# Mutating a minibinder against a bacterial PIN-family protein

Our target was a putative bacterial toxin-antitoxin system toxin component of the PIN family: MKVKILQIIIDTNVLISALRSQFGTSFRLLSLIGDSRFQTNLSVALVLEYEDVSKRPALNLQLTHQEIDDVLDFLCQTASLREIFYLWRPTLRDPKDDFVLELAVESNCDYIVTFNTKDFAEAEKFGIKAIKPNELLQIIGEIK

We started from this 74-residue minibinder: DEVEELLEEFERFASRNFPDSAKRDFVRIFRKAVRSGDVDEAKERVHELADKYPIPINLIVFNFLHELRAILER

Backbone model:
């Protein structure tokens, strides 16, 4: 029968959560990247945000830039990279969320994995649902 | 053969990116997992070392172990 590989986008706050604690669902989700049950999608804009946010001193992650770069390189090697050709019609009121939604539409994603699910409520009109990391783990059968 | 390719990939990544102690610890764990096929044991050994190393190193090691399990279960 058909096997569906869930197309997802990992929002930056989920990456930051994974880098802050290895005991949470964000870390567990990121440790599963490459799994055949889901495929991550990235754009240049999202990768640039990952780098910018993860390297902010105010977050106090206590990680070197090289340690962060190693994770970013890994994420880029495993993701489907998408070019975004449509840029002049913003869909969301918060400009920092527009490029995540644009990527989700371009990738025909099933889920945006984020802690800020309310910020992406408008994604449902494109068939895209915003969910938290534990919800994705439940959907793929990794946890109860 | 896929297992040997994964081991070589892990060893190259560790040599390039890990400090020497992390390389020694995690390459030993990974090689034992390859020989025994016991990925769960390897995960337990990584958990025991988790506080010794930065989260990014642990994340990458767990990811390689997950890939090893996927290959072994084919």
């Amino acid at each position: 029968m058909k096997v569906k590989i869930l197309q997802i986008i990992i929002d930056t706050n989920v990456l930051i959560s994974a880098l802050r604690s290895q005991f949470g669902t964000s870390f567990r989700l990121l440790s599963l990247i490459g799994d055949s049950r889901f495929q991550t999608n990235l754009s240049v804009a999202l990768v640039l945000e990952y780098e910018d946010v993860s390297k902010r001193p105010a977050l106090n992650l206590q990680l070197t830039h090289q340690e962060i770069d190693d994770v970013l390189d890994f994420l880029c090697q495993t993701a489907s990279l998408r070019e975004i050709f449509y840029l002049w019609r913003p869909t969301l009121r918060d400009p920092k969320d527009d490029f995540v939604l644009e990527l989700a539409v371009e990738s025909n994603c099933d889920y945006i994995v984020t802690f800020n699910t309310k910020d992406f409520a408008e994604a449902e009109k494109f068939g895209i649902k915003a969910i938290k990391p534990n919800e994705l783990l439940q959907i793929i059968g990794e946890i109860k | 053969d896929e297992v040997e390719e994964l081991l070589e990939e892990f060893e190259r990544f560790a040599s390039r990116n890990f400090p020497d102690s992390a390389k020694r610890d995690f390459v030993r764990i990974f090689r034992k997992a390859v020989r025994s096929g016991d990925v769960d044991e390897a995960k337990e050994r990584v958990h025991e070392l988790a506080d010794k190393y930065p989260i990014p190193i642990n994340l990458i090691v767990f990811n390689f172990l997950h890939e090893l399990r996927a290959i072994l279960e084919r």

The site was largely helical. On the target, Leu19, Phe27, Leu30, Val71 and Phe74 offered a hydrophobic surface, with Glu67, Asp70, Gln22 and the stretch from Ser31 to Asp35 around it. The binder met it mainly with its fourth helix.

Every structure here, and every gain, loss or tie, is a computational estimate rather than a measurement. We compared each mutant with the reference, meaning the best design up to that point.

## Leu59→Ala

Let's begin in helix 4, where Leu59→Ala was predicted to bind worse. The leucine had rested against the target's Phe27, Leu30, Ser31 and Val71. The mutant could not be placed reliably, but a lone methyl group would presumably leave that surface unfilled.

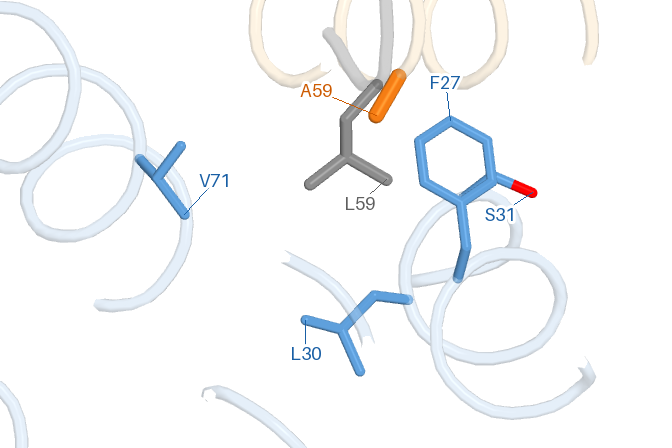
Leu59→Ala overlaid on the reference pose near target Phe27, Leu30 and Val71, with the old side chain gray, the new one orange and target residues blue. Here and below, any dashes link polar atoms that lie close in one sampled model; the text follows the consensus of the predictions, so the two can differ.

## His66→Asp

The calculation disfavored His66→Asp. Further along the same helix, the histidine had touched target Leu32 and hydrogen-bonded to Asp35. No dependable pose emerged, though we might suspect repulsion between two aspartates.

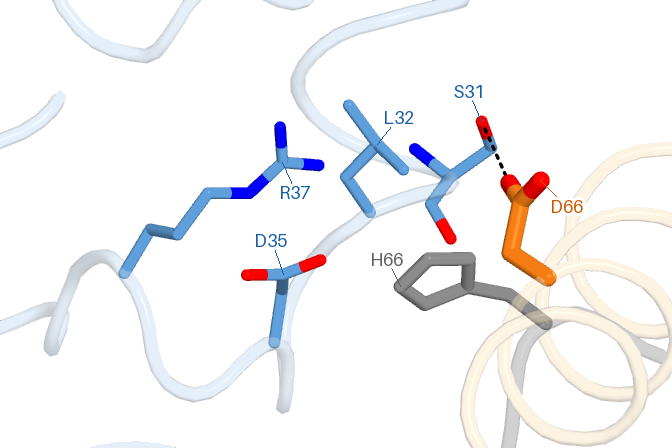
His66→Asp with target Ser31, Leu32, Asp35 and Arg37.

## Pro54→Met

Pro54→Met was predicted to bind more weakly. This proline lay in the loop before helix 4, against target Glu67. The mutant's position was uncertain; perhaps the loop needed the backbone restraint that proline's ring supplies.

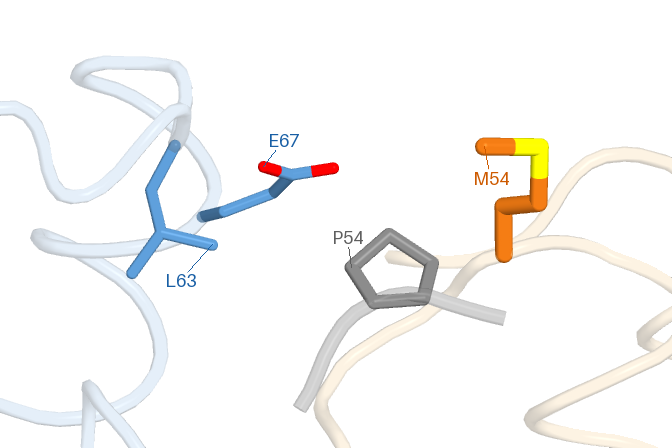
Pro54→Met superimposed on the reference pose, near target Leu63 and Glu67.

## Pro54→Leu

Pro54→Leu was also disfavored by the calculation. Again we had no trustworthy structure, so we could not tell whether the contact with target Glu67 survived. Leucine, like methionine, would leave the loop more flexible.

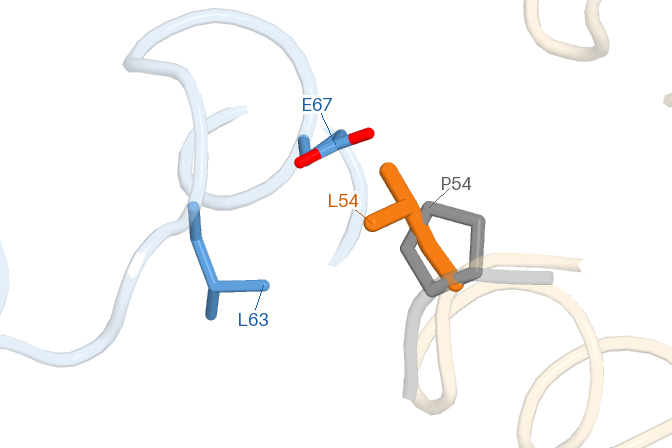
Pro54→Leu superimposed on the reference pose, beside target Leu63 and Glu67.

## Asn63→Ala

With Asn63→Ala, predicted binding was about unchanged. In helix 4, the asparagine had hydrogen-bonded to the backbone of target Ser31 and Ile33 and touched Phe74. Alanine's side chain cannot make such bonds, and without a reliable pose the tie went unexplained. We kept the starting design.

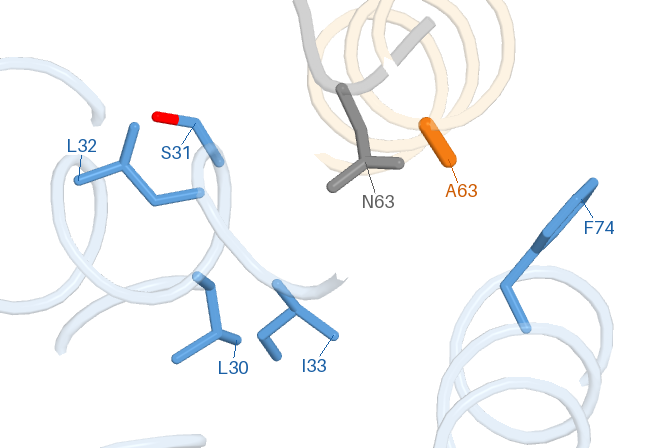
Asn63→Ala with target Leu30 through Ile33 and Phe74.

## Ile60→Tyr

Ile60→Tyr was predicted to bind much more tightly, and it became the reference. From helix 4, isoleucine had leaned on target Asp70. Tyrosine instead lay against Phe74 and hydrogen-bonded to Gln77, so its ring and hydroxyl each seemed to find a suitable partner.

The whole binder shifted, too. Among other changes, its Leu59 reached target Phe74, and its Pro56 replaced Asn17 against Asp70. Some of the gain may have come from this reseating.

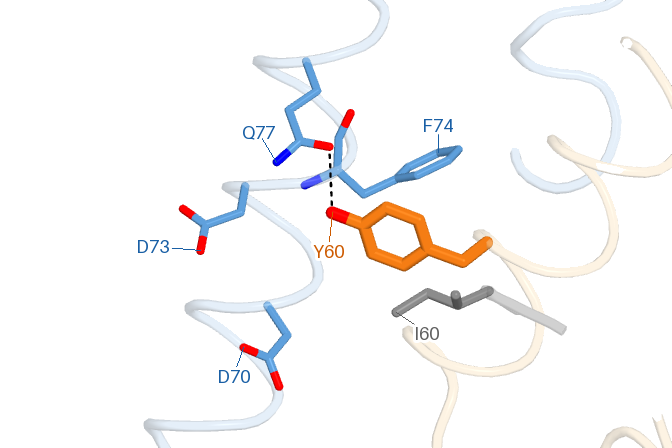
Ile60→Tyr with target Asp70, Asp73, Phe74 and Gln77.

## His47→Phe

Over in helix 3, the calculation favored His47→Phe. Histidine had only grazed the target's Phe27, Arg28 and Ser31, whereas phenylalanine settled against them, although binder Leu59 lost touch with Phe27. A larger, less polar ring probably covered this patch better. We carried Phe47 forward alongside Tyr60.

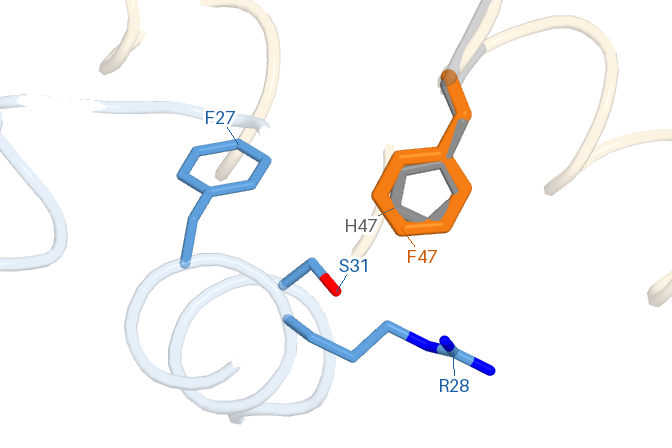
His47→Phe with target Phe27, Arg28 and Ser31.

## Leu59→Arg

Leu59→Arg was predicted to bind far worse. The leucine now sat among target Leu30, Val71 and Phe74. The mutant had no credible pose, but burying a charge among those nonpolar side chains would likely be costly.

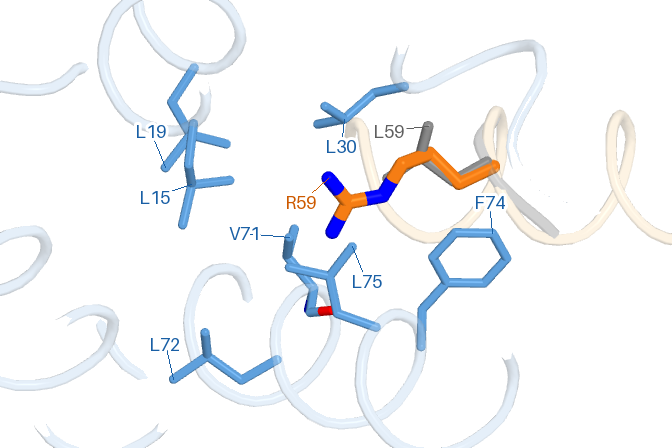
Leu59→Arg overlaid on the reference pose, among target residues including Leu30, Val71 and Phe74.

## Ala50→Glu

The calculation strongly disfavored Ala50→Glu. This helix 3 alanine had hydrogen-bonded to target Gln22 through its backbone, something glutamate could do in principle. With the mutant's placement unresolved, we could only guess that a long, charged side chain did not fit.

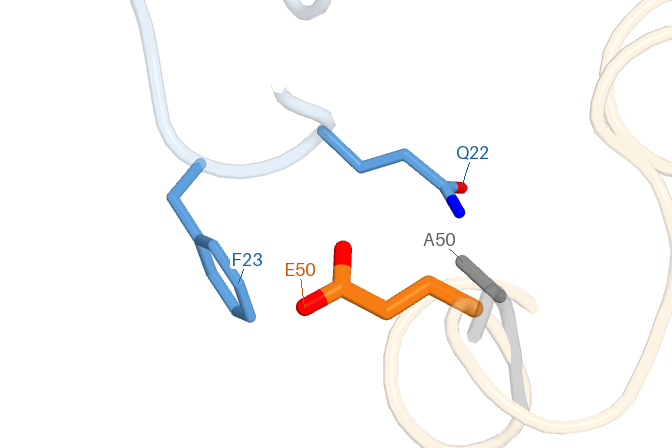
Ala50→Glu with target Gln22 and Phe23.

## Asp51→Asn and Leu59→Phe

Together, Asp51→Asn and Leu59→Phe were predicted to bind much more weakly. In helix 3, Asp51 had hardly reached target Gln22, while Asn51 met Phe23. Phe59 kept target Leu30 and Val71 but exchanged Phe74 for Phe27.

The pose moved, giving binder Glu44 a salt bridge with target Arg28 but bringing binder Asp40 near the like-charged Asp35. The bulkier ring may have displaced the helix, though we could not separate the two mutations.

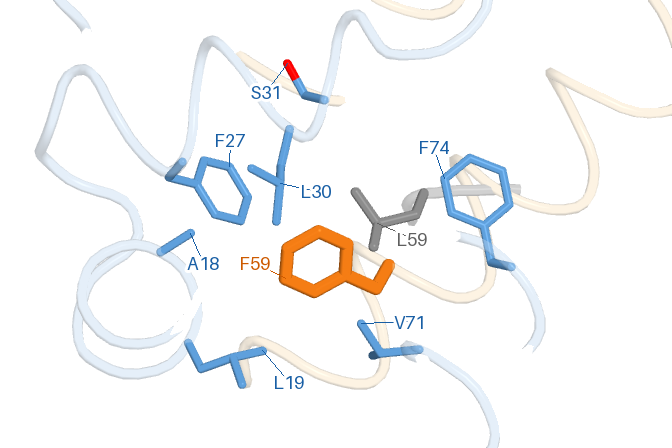
Leu59→Phe with target residues including Phe27, Leu30, Val71 and Phe74.

## Pro56→Asp

Pro56→Asp was heavily disfavored by the calculation. At the start of helix 4, proline had nestled against target Glu67, Asp70 and Val71. Aspartate lost Val71 and stayed by the acidic residues, its charge close to Asp70. Repulsion was a plausible cause, and a new backbone hydrogen bond from binder Tyr53 to target Gln22 did not compensate.

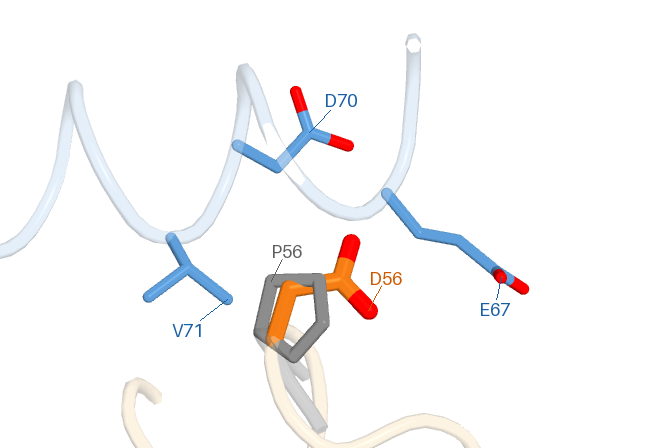
Pro56→Asp with target Glu67, Asp70 and Val71.

## Ile55→Leu

Next door, Ile55→Leu was predicted to bind worse. Leucine retained target Leu19 and Phe27 and picked up Val71, but gave up Gln22 and Leu63. These side chains are isomers, so the position of the branch apparently mattered.

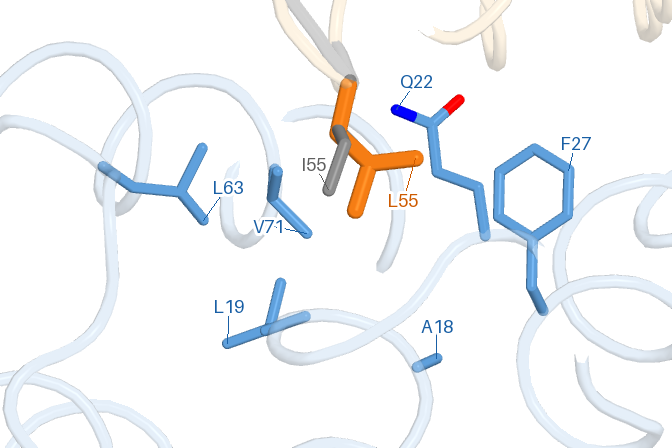
Ile55→Leu with target residues including Leu19, Gln22, Phe27, Leu63 and Val71.

## Tyr60→Glu and Phe62→Tyr

Predicted binding was far weaker for Tyr60→Glu with Phe62→Tyr, both in helix 4. Glu60 lost the hydrogen bond to target Gln77 and only brushed Phe74. Tyr62 kept target Ser31 but left Phe27, as did binder Phe47, and binder Asn63 lost its bond to the Ile33 backbone. The loss of aromatic contacts could explain this, but we could not apportion the blame.

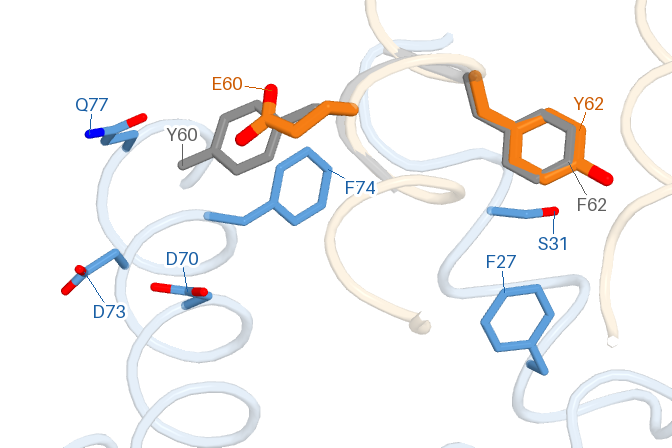
Tyr60→Glu and Phe62→Tyr with target residues including Phe27, Ser31, Phe74 and Gln77.

## Phe62→Asn and Asn63→Ser

The pair Phe62→Asn and Asn63→Ser was strongly disfavored by the calculation. Asn62 touched target Ser31 but no longer Phe27, and Ser63 stayed against Phe74 without bonding to the Ile33 backbone. Binder Phe47 also came away from target Phe27 and Ser31. The earlier tie with Ala63 hinted that the ring at 62 was the greater loss, but that tie came from a different reference.

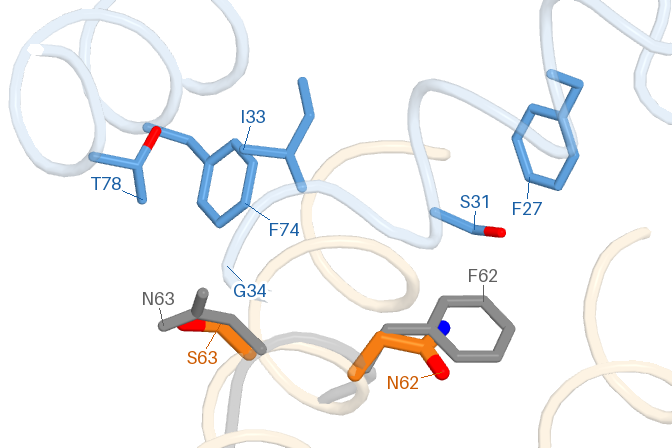
Phe62→Asn and Asn63→Ser with target residues including Phe27, Ser31, Ile33 and Phe74.

## Pro54→Ile

Back in the loop, Pro54→Ile was predicted to bind much worse. Proline had still been touching target Glu67, and its replacement yielded no convincing pose. As with methionine and leucine, a hydrophobic side chain was apparently no substitute for the ring.

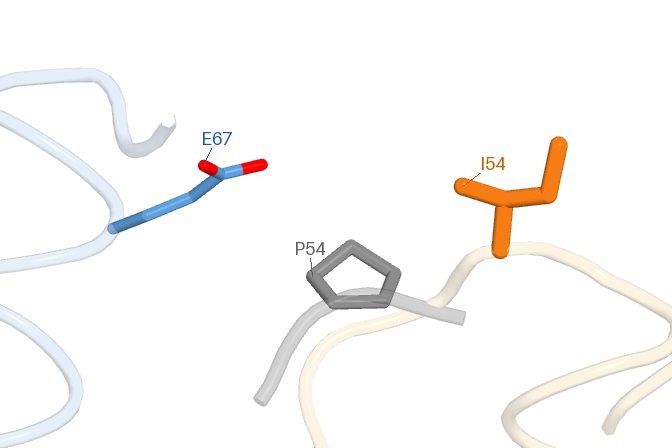
Pro54→Ile overlaid on the reference pose, next to target Glu67.

## Lys43→Arg and His66→Asn

Lys43→Arg combined with His66→Asn was predicted to bind better, and both mutations entered the reference. In helix 3, Lys43 had sat near the target's like-charged Arg37. Arg43 also had a positive neighbor, Arg28, but it lay against Ser31 and Leu32 and hydrogen-bonded to Ser31, including its backbone.

His66 had by now been bonding to the target's Ser31 backbone. Asn66 gave up touching Gly34 and Asp35, but extended the backbone bonding to Leu32 and Ile33. An amide, being both donor and acceptor, suits exposed backbone well. Either mutation, or both, could have supplied the gain.

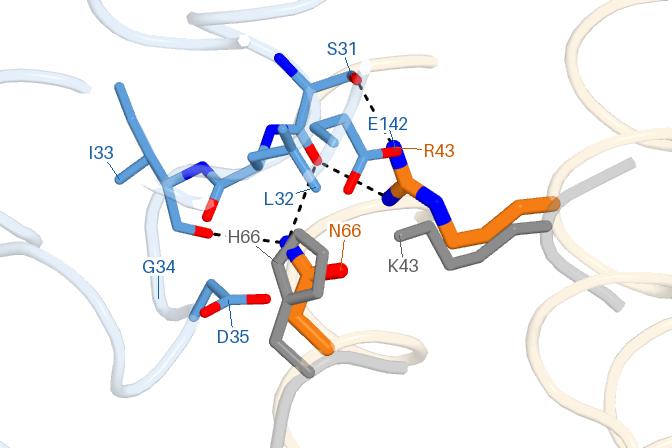
Lys43→Arg and His66→Asn with target Ser31 through Asp35 and Glu142.

## Pro56→Tyr and Asn66→His

The calculation sharply disfavored Pro56→Tyr with Asn66→His. Tyr56 kept target Asp70 and Val71 but lost Glu67. Nearby, binder Pro54, Ile55 and Leu59 parted from target Glu67, Leu63 and Val71, respectively. His66 regained target Gly34 and Asp35 but lost the backbone bonds to Leu32 and Ile33. Both ends of helix 4 had changed, so neither mutation could be singled out.

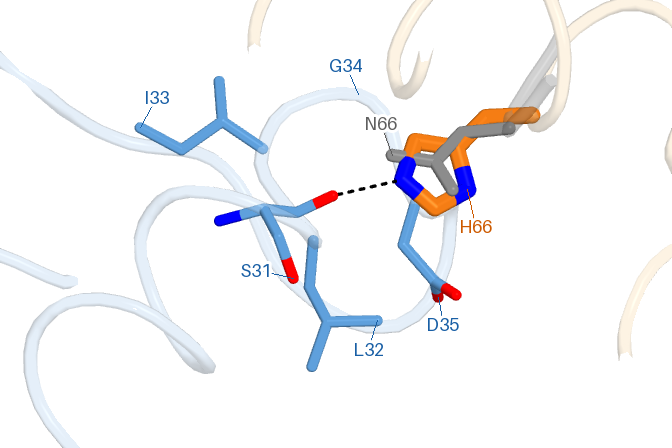
Asn66→His with target Ser31 through Asp35.

## Leu59→Tyr

Leu59→Tyr was predicted to bind far more weakly. Yet tyrosine kept the leucine's target partners, Phe27, Leu30, Val71 and Phe74, and added Ser31. Binder Glu44 and Arg69 even gained salt bridges with target Arg28 and Asp35, while Pro54 left Glu67. The contacts alone did not explain the drop; crowding or a buried hydroxyl might.

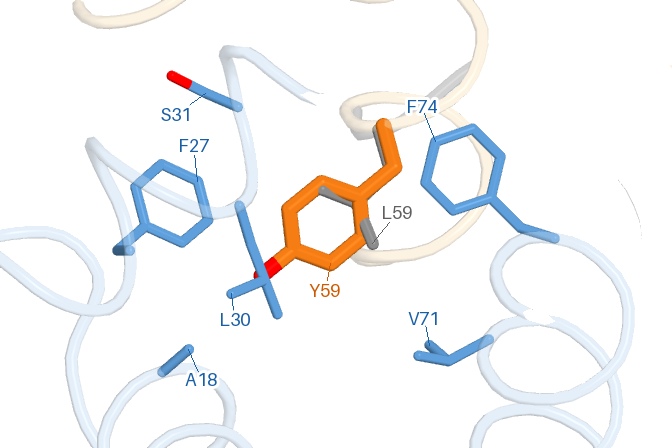
Leu59→Tyr with target residues including Phe27, Leu30, Ser31, Val71 and Phe74.

## Arg43→Thr

For Arg43→Thr, the prediction was weaker binding. Threonine made no lasting contact with the target, and was probably too short to reach Ser31 and Leu32 from helix 3. Arginine's contacts therefore seemed to outweigh any repulsion from target Arg28, though this did not test it against the original lysine.

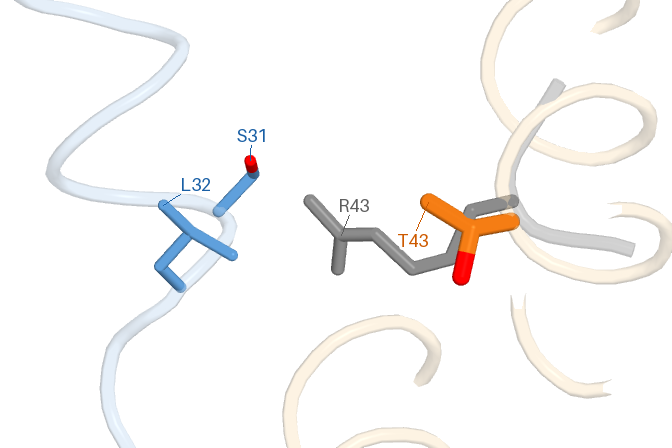
Arg43→Thr with target Ser31 and Leu32.

## What the predictions favored at this site

The best design carried Lys43→Arg, His47→Phe, Ile60→Tyr and His66→Asn. It had a confidently modelled interface and was predicted to bind much more tightly than our starting point: DEVEELLEEFERFASRNFPDSAKRDFVRIFRKAVRSGDVDEARERVFELADKYPIPINLYVFNFLNELRAILER

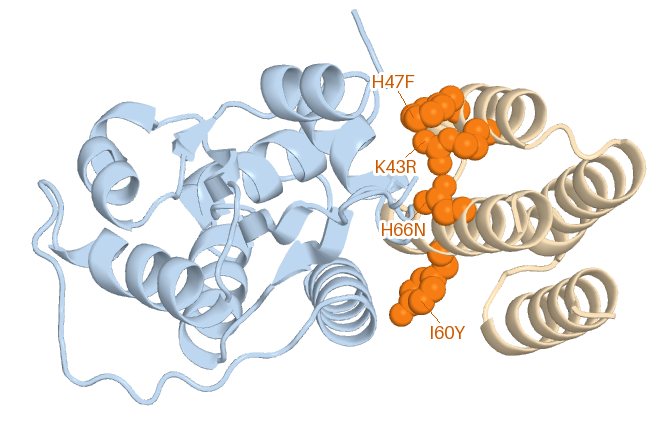
The final complex, with the target pale blue, the binder pale orange and side chains that differ from the start as orange spheres.

So what did this target want? At the center, the predictions favored a close hydrophobic fit: binder Leu59 among target Phe27, Leu30, Val71 and Phe74, and Ile55 against Leu19 and Leu63. Around that they favored aromatic rings, with binder Tyr60 meeting target Phe74 and Gln77, and Phe47 on Phe27. Binder Phe62 also covered Phe27, though it was only changed in pairs.

At the edge, they favored hydrogen bonds to the target backbone from Ser31 to Ile33, supplied by a long arginine at binder position 43 together with a neutral amide at 66. The need for binder Asn63 remained uncertain. Prolines were preferred at 54 and 56, by target Glu67, and alanine over glutamate at 50, by Gln22.

The calculations argued against shrinking, enlarging or charging binder position 59, and against placing acids near the target's Asp35 or Asp70. Extra contacts, even salt bridges, did not by themselves mean better predicted binding.